Scientist: The target is a VRR-NUC domain-containing protein: MTLKGREAAIQDSIRVALAKAGYVVFRTNVGKVKTADGRWFDTGLPTGFPDLIGYKPDNGRIFFIEVKTPIGRRRKDQVNFANGLRDKNVIYGVARSAKEAVTIVRDELKLLED

The starting antibody Fv, numbered sequentially along each chain, is: VH: QVQLQQSGPGLVKPSGTLSLTCAVSGASMSSEQKLSWVRQSPGRGLEWIGGIYVGEDADYSPSLKSRVTMSVDQPKNQFSLHLTSVTAADTAVYYCARRQAGKQYWGQGTLVTVSS VL: DIQLTQSPSSLSVSVGDRVTITCRASQATYRLLAWYQQKPGKAPKLLLYARSKLPSGVPSRFSGSGSGTDFTLTISSLQPEDFATYYCQHSQDEQFFGGGTKVEIK

Predicted complex (target, then binder):
Amino acid sequence: MTLKGREAAIQDSIRVALAKAGYVVFRTNVGKVKTADGRWFDTGLPTGFPDLIGYKPDNGRIFFIEVKTPIGRRRKDQVNFANGLRDKNVIYGVARSAKEAVTIVRDELKLLED
Amino acid sequence: QVQLQQSGPGLVKPSGTLSLTCAVSGASMSSEQKLSWVRQSPGRGLEWIGGIYVGEDADYSPSLKSRVTMSVDQPKNQFSLHLTSVTAADTAVYYCARRQAGKQYWGQGTLVTVSS
Amino acid sequence: DIQLTQSPSSLSVSVGDRVTITCRASQATYRLLAWYQQKPGKAPKLLLYARSKLPSGVPSRFSGSGSGTDFTLTISSLQPEDFATYYCQHSQDEQFFGGGTKVEIK
Repeated sequence: MTLKGREAAIQDSIRVALAKAGYVVFRTNVGKVKTADGRWFDTGLPTGFPDLIGYKPDNGRIFFIEVKTPIGRRRKDQVNFANGLRDKNVIYGVARSAKEAVTIVRDELKLLED
Repeated sequence: QVQLQQSGPGLVKPSGTLSLTCAVSGASMSSEQKLSWVRQSPGRGLEWIGGIYVGEDADYSPSLKSRVTMSVDQPKNQFSLHLTSVTAADTAVYYCARRQAGKQYWGQGTLVTVSS
Repeated sequence: DIQLTQSPSSLSVSVGDRVTITCRASQATYRLLAWYQQKPGKAPKLLLYARSKLPSGVPSRFSGSGSGTDFTLTISSLQPEDFATYYCQHSQDEQFFGGGTKVEIK
């Protein structure tokens, strides 16, 4: 399994676990993609935007989760996005497993350093 | 005000079962809290026994896993610890704890003596 | 699995001293570390969680830092109420403690 395939599997397990914990979670697409008819489509999300966005229904607290394999590291644009959250009342973290992601959201952590 | 009140026998015979209950007042249980048991032998450090989120399987210390069970009684707002086949090595002060985000609450502690 | 090694096991210090306690994890995969203070006959008290976050009501003289496998708790100017035993803890599903560091009056 490639690194991209392994990361996608981790992301799927994180989405399922966050949903089972009662959180609302969405997968994102970033940048421009080519449509089936050959035209460019701007997703409206900049490069560096986290893989997952959601909120806790009980208090409305927004969360962002960047998904990585155990050896994966954030790109500069992903680090720059995270640093923009420094003074914001939001949840953020890099997760390499479902348990890690759920902990970040449950504990309402803002882990700007990986 | 959230408070945790422990109950259960303070004396257990060797080979018996240690059973403790922690009653939570001032807040309802939900899947947002981690419920834990921790023990401390006299004059020694803290030892994590296990933890559980409501509605999920418990996590147990590998050294105790074969002898320990935790349970949650959500309607009674209580959670419990059972440790089987006890020996003198299980003599300790036992604490229950509840954590949600950065807030943590502890029970008063129960000295359980295993006496032959 | 994950082991936490604290050092030193004890310190003799004076009021006003800067105190540094270290916690070494056996693996770098655990970034969520907590620190606890415990006085004799009392339950532990949370001092820091998620490596460096300070709970409400904990004095700012307590700080935490670290990366990889090495973590520190620092008390910038020890106060009389800070004589206690301090523990680090891995704060995810498996919540193992370090062996403790007793901070005693010199």

Colleague: All structures and binding changes here are computed predictions, not laboratory measurements.

Scientist: Does light-chain D93L help or hurt?

Colleague: Neither, by prediction. This CDR-L3 aspartate forms a salt bridge with target K99, whereas leucine only rests against it. The charge seems dispensable, and the starting design remains the incumbent, our best so far.

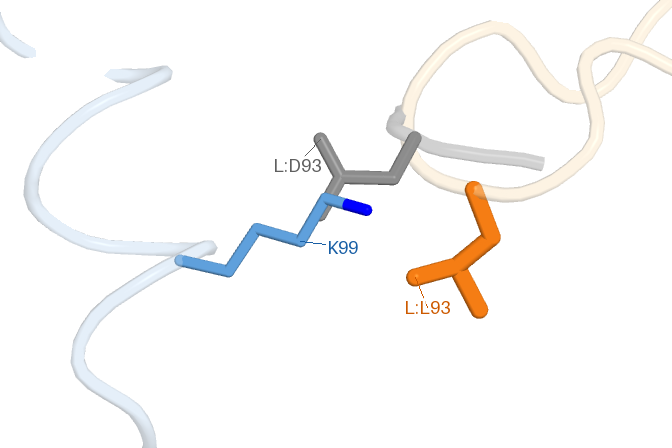
Light-chain D93L beside target K99, with the old side chain gray, the new one orange and target residues blue. Dashes in these pictures mark polar contacts in a single prediction; the text goes by what most predictions agree on, which may be fewer bonds.

Scientist: What happens to binding with heavy-chain A101R?

Colleague: It likely goes up. The CDR-H3 alanine only grazes target R106 and D107. Arginine reaches along D107 and E108 and forms a salt bridge with E108, apparently outweighing repulsion from target K56. This becomes the incumbent.

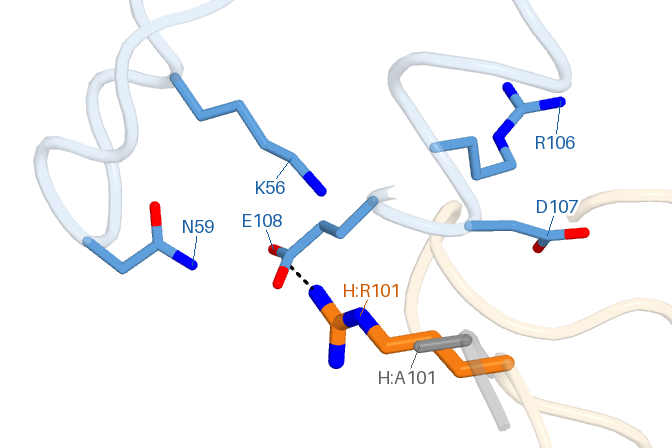
Heavy-chain A101R near target K56, D107 and E108.

Scientist: Is binding worse or better with heavy-chain E56Y?

Colleague: Far worse, as modelled. The CDR-H2 glutamate pairs with target R106, which neutral tyrosine cannot do through charge. The variant has no reliable placement on the target, so we keep glutamate.

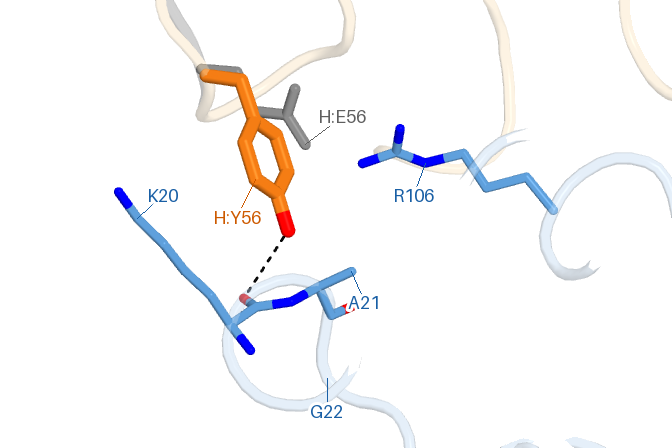
Heavy-chain E56Y near target K20, A21 and R106.

Scientist: Does heavy-chain K34G + light-chain R31S weaken or strengthen binding?

Colleague: Neither; predicted binding holds steady. Heavy-chain position 34 makes no consistent contact either way. In CDR-L1, serine gives up arginine's salt bridges to target E100 and D114 and its hydrogen bond to the V94 backbone. Escaping repulsion from target R96 may compensate. The incumbent stays.

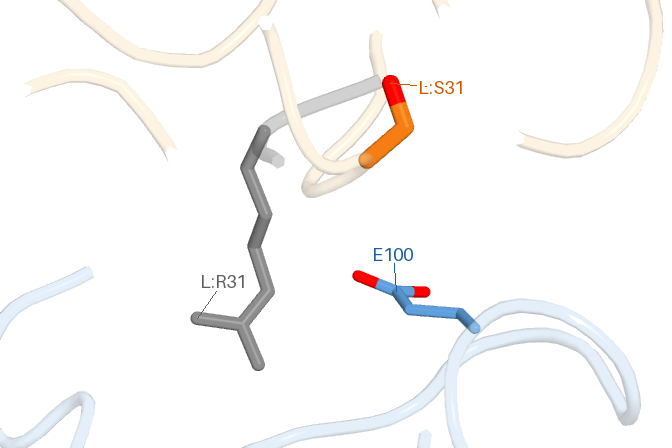
Light-chain R31S beside target E100, with the old binder laid onto the new pose.

Scientist: Is the antibody a worse binder than the incumbent after heavy-chain R101F?

Colleague: Yes, it is predicted to bind far worse. Phenylalanine still lies against target E108 but cannot form the salt bridge, and light-chain contacts with target D114 and L109 also go. Bulk alone seems a poor match for this acidic spot.

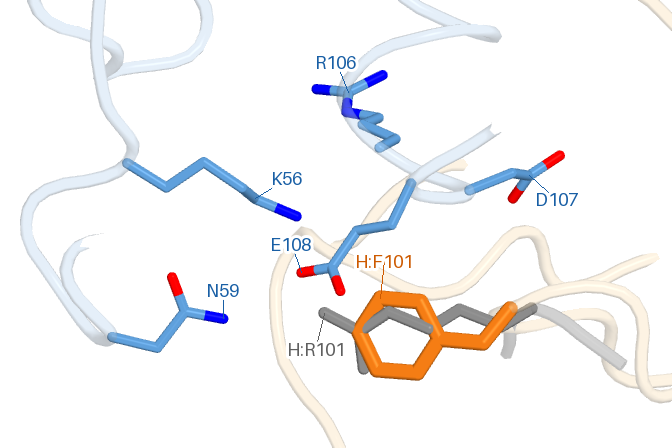
Heavy-chain R101F near target D107 and E108.

Scientist: Does heavy-chain R101T help or hurt?

Colleague: It hurts predicted binding. Short, neutral threonine only brushes target R106, D107 and E108, much like the original alanine. It presumably lacks both reach and charge, so arginine stays.

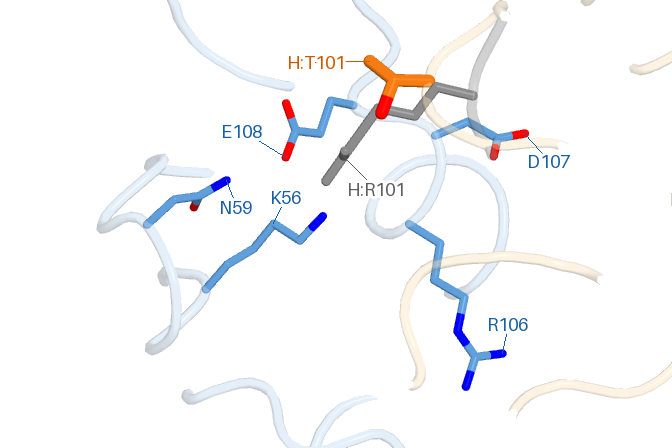
Heavy-chain R101T near target R106, D107 and E108.

Scientist: What happens with heavy-chain Y53Q + light-chain R31Y?

Colleague: Binding likely drops sharply. In CDR-H2, glutamine keeps tyrosine's contact with target R106 and adds a hydrogen bond, but heavy-chain S31 and E56 lose their bonds to R106. The light-chain tyrosine trades arginine's salt bridges for packing against target V94, I104 and L111. Either mutation could be responsible, and neither is kept.

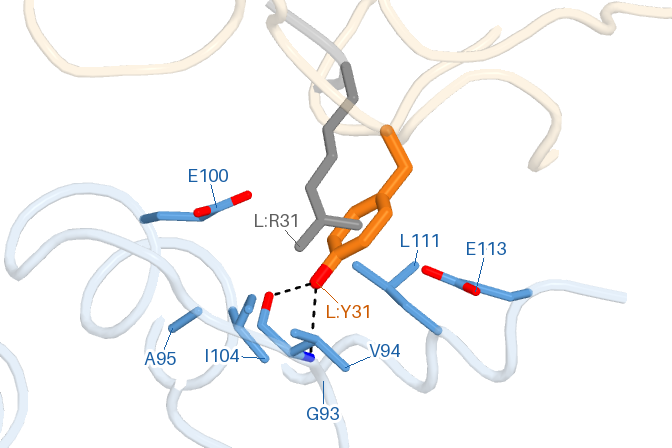
Light-chain R31Y near target V94, E100, I104 and L111.

Scientist: Is binding worse or better with light-chain L32Y + D93S?

Colleague: Much worse in the prediction, with no trustworthy pose. In the incumbent, the CDR-L1 leucine lightly touches target E100, T103, L109 and L111, and the aspartate just grazes K99. Tyrosine might crowd the interface or serine might alter CDR-L3, but those faint contacts don't settle it.

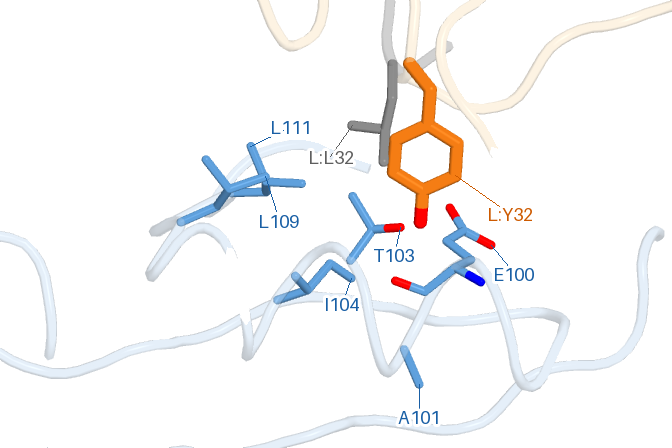
Light-chain L32Y near target E100, T103, L109 and L111, with the variant laid onto the earlier design's pose.

Scientist: Does heavy-chain S31R + Q100F weaken or strengthen binding?

Colleague: It strengthens modelled binding. In CDR-H1, serine's backbone hydrogen bond to target R106 gives way to one from arginine to the target's A21 backbone. Position 100 in CDR-H3 has no consistent contact before or after, and light-chain R31 loses its salt bridges, so the contacts don't clearly explain the gain. Both mutations join the incumbent.

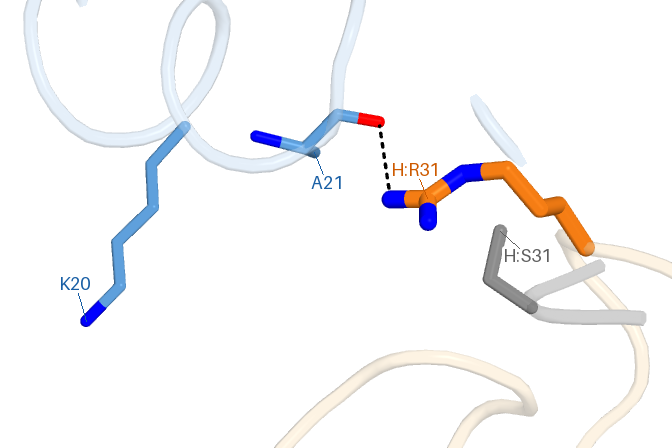
Heavy-chain S31R beside target K20 and A21.

Scientist: Is it a worse binder after light-chain Y30M + Q92L?

Colleague: No, it is predicted to bind better. Position 30 in CDR-L1 stays clear of the target. In CDR-L3, glutamine lies against target K99 alone, while leucine covers K99, E100 and T103 and hydrogen-bonds to K99 through its backbone. Light-chain R31 also regains target V94 and E100. Leucine plausibly suits the hydrocarbon parts of these helix side chains, though its share isn't isolated. Both mutations carry forward.

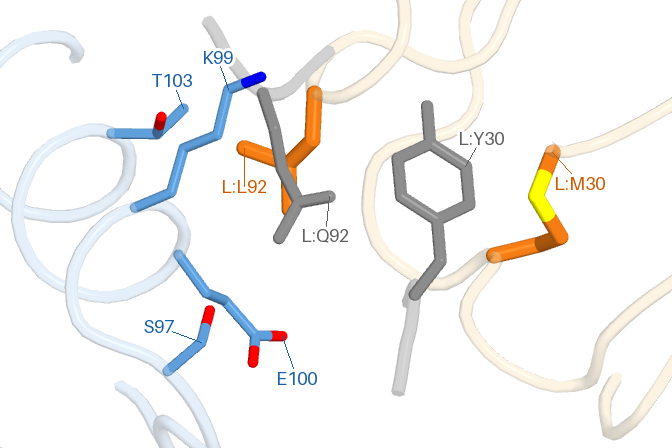
Light-chain Y30M + Q92L near target K99, E100 and T103.

Scientist: Does light-chain L32F help or hurt?

Colleague: Neither, as computed. Leucine sits against target T103, and the larger ring also reaches E100 and I104. However, light-chain L92 loses its hydrogen bond to target K99, perhaps cancelling the benefit. Leucine stays.

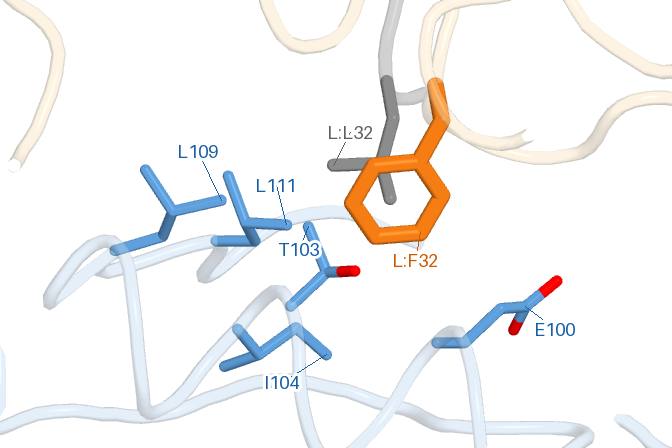
Light-chain L32F near target E100, T103 and I104.

Scientist: What happens to binding with heavy-chain R101Y + light-chain K53L?

Colleague: It likely goes down. The arginine now pairs with both target D58 and E108, whereas tyrosine merely lies against R106 and E108. In CDR-L2, leucine loses lysine's hydrogen bond to the target's K110 backbone. Either loss could matter, so we keep both original residues.

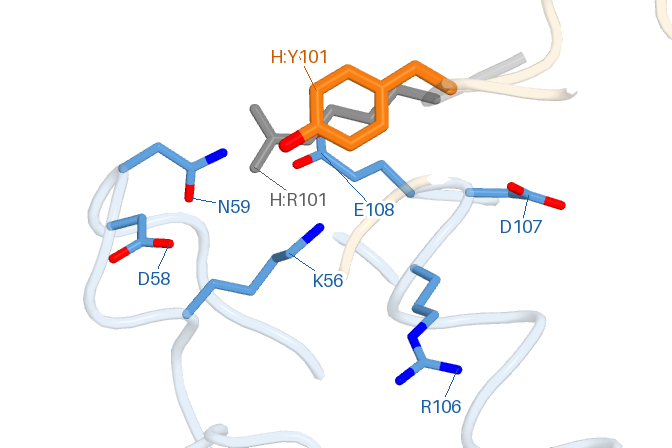
Heavy-chain R101Y near target D58, R106 and E108.

Scientist: Is binding worse or better with heavy-chain R99K + light-chain P55Q?

Colleague: Neither; it is predicted to be about the same. Lysine preserves the CDR-H3 salt bridge to target D107, suggesting either positive side chain serves. Position 55 in CDR-L2 makes no consistent contact either way. The incumbent stands.

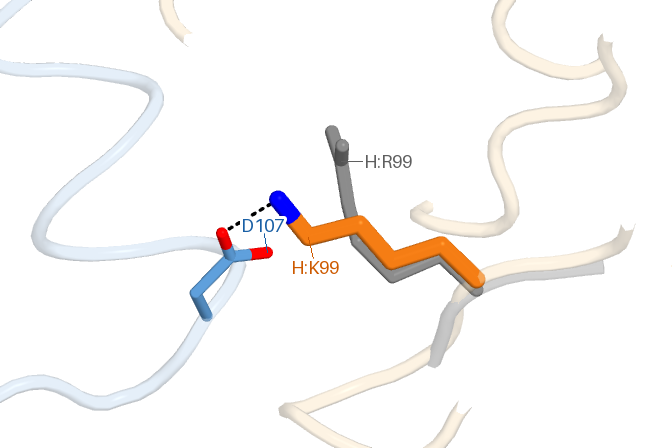
Heavy-chain R99K beside target D107.

Scientist: Does heavy-chain S30T + light-chain R31K weaken or strengthen binding?

Colleague: Neither, in the prediction. Heavy-chain position 30 stays off the target. Lysine keeps arginine's bonds to target V94 and E100 and adds contacts with D114 and L111, while heavy-chain R31 loses its hydrogen bond, by now to the target's K20 backbone. Neither mutation is adopted.

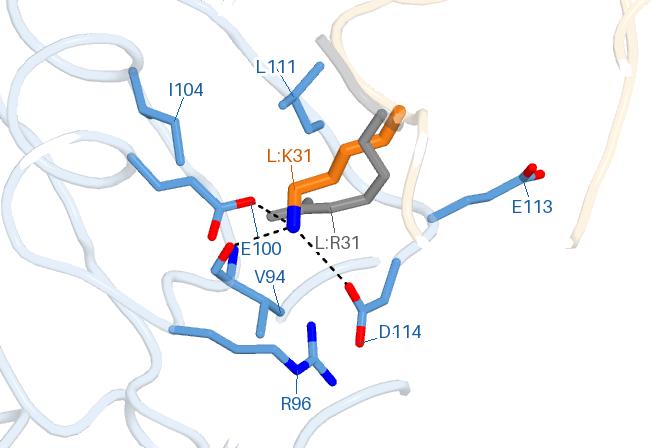
Light-chain R31K near target V94, E100, L111 and D114.

Scientist: Is it a worse binder after light-chain D93G?

Colleague: Yes, far worse as modelled, with no dependable pose. The aspartate has no consistent target contact in the incumbent, so no lost bond explains this. Since leucine was tolerated earlier, glycine's flexibility may be unsettling CDR-L3.

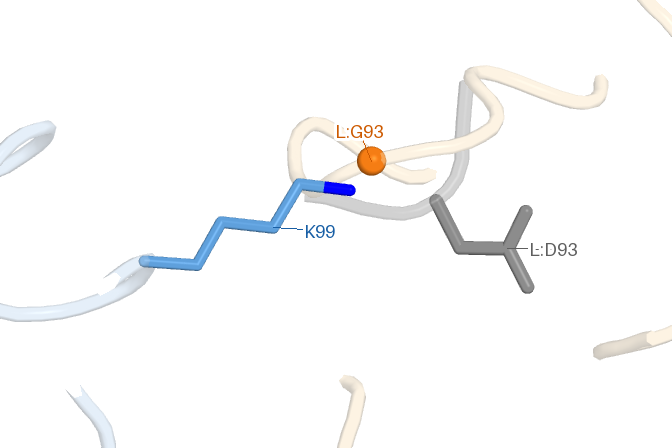
Light-chain D93G near target K99, with the variant laid onto the earlier design's pose.

Scientist: Does light-chain M30R + R51A help or hurt?

Colleague: It is expected to hurt. Unlike methionine, the new arginine reaches target E100 for a salt bridge, but it also approaches the positive R96, and light-chain R31 loses its bond to target V94. In CDR-L2, alanine removes a faint contact with target E113. The cause can't be separated, and both are dropped.

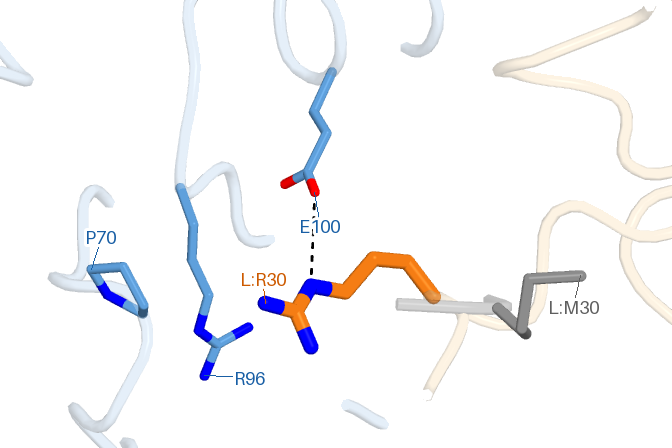
Light-chain M30R near target R96 and E100.

Scientist: What happens to binding with heavy-chain R101N?

Colleague: It likely falls. Asparagine only skims target R106, D107 and E108, forfeiting the salt bridges to D58 and E108. New backbone hydrogen bonds from heavy-chain R31 and G102 apparently don't compensate. Polarity without charge seems insufficient, so arginine remains.

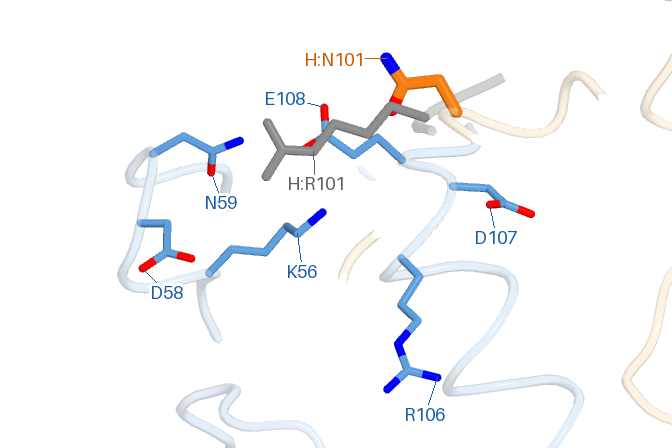
Heavy-chain R101N near target D58, D107 and E108.

Scientist: Is binding worse or better with heavy-chain E32L + light-chain L32G?

Colleague: Worse, by prediction. The CDR-H1 glutamate hydrogen-bonds to target Y23 and pairs with K56, while leucine only lies against E108. Glycine gives up the contact with target T103. The pose shifts, and heavy-chain R99 loses its salt bridge to target D107. Either mutation may have removed an anchor.

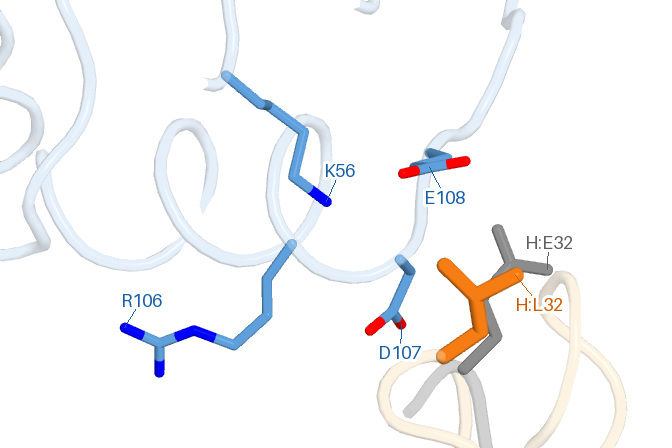
Heavy-chain E32L near target K56 and E108, with the old binder laid onto the new pose.

Scientist: Which design is best overall?

Colleague: The one with heavy-chain S31R + Q100F + A101R and light-chain Y30M + Q92L. It is predicted to bind far better than the start, with moderate confidence in the interface: VH: QVQLQQSGPGLVKPSGTLSLTCAVSGASMSREQKLSWVRQSPGRGLEWIGGIYVGEDADYSPSLKSRVTMSVDQPKNQFSLHLTSVTAADTAVYYCARRFRGKQYWGQGTLVTVSS VL: DIQLTQSPSSLSVSVGDRVTITCRASQATMRLLAWYQQKPGKAPKLLLYARSKLPSGVPSRFSGSGSGTDFTLTISSLQPEDFATYYCQHSLDEQFFGGGTKVEIK

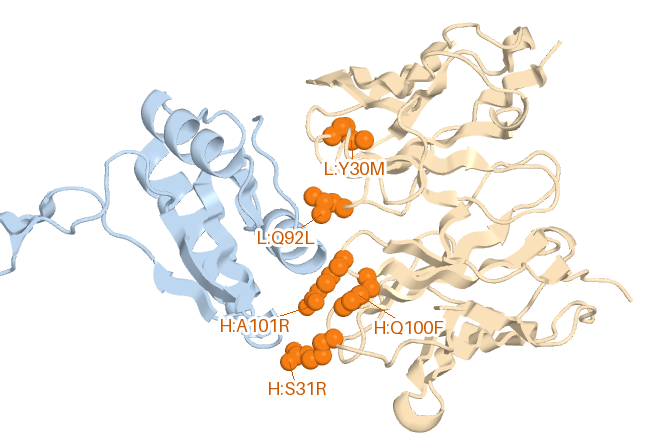
The final complex, with the target pale blue, the binder pale orange and side chains that differ from the start as orange spheres.

Scientist: What does this target want from a binder?

Colleague: The predictions favor matched charges on the heavy chain. The clearest preferences are arginine at 101, facing target D58 and E108, and glutamate at 56, facing R106. Position 99 takes either arginine or lysine for target D107. With less certainty, they favor keeping heavy-chain E32 against target Y23 and K56, Y53 against R106, and R31 by the K20 backbone.

On the light chain, they favor hydrophobic side chains along the target helix around T103: leucine at 92, and leucine or phenylalanine at 32. Light-chain Y49 and A50 cover target L109, while the salt bridges at light-chain 31 look negotiable.

The predictions argue against neutral residues at heavy-chain 101, tyrosine at heavy-chain 56 and glycine at light-chain 93, and against assuming that an added contact will improve predicted binding.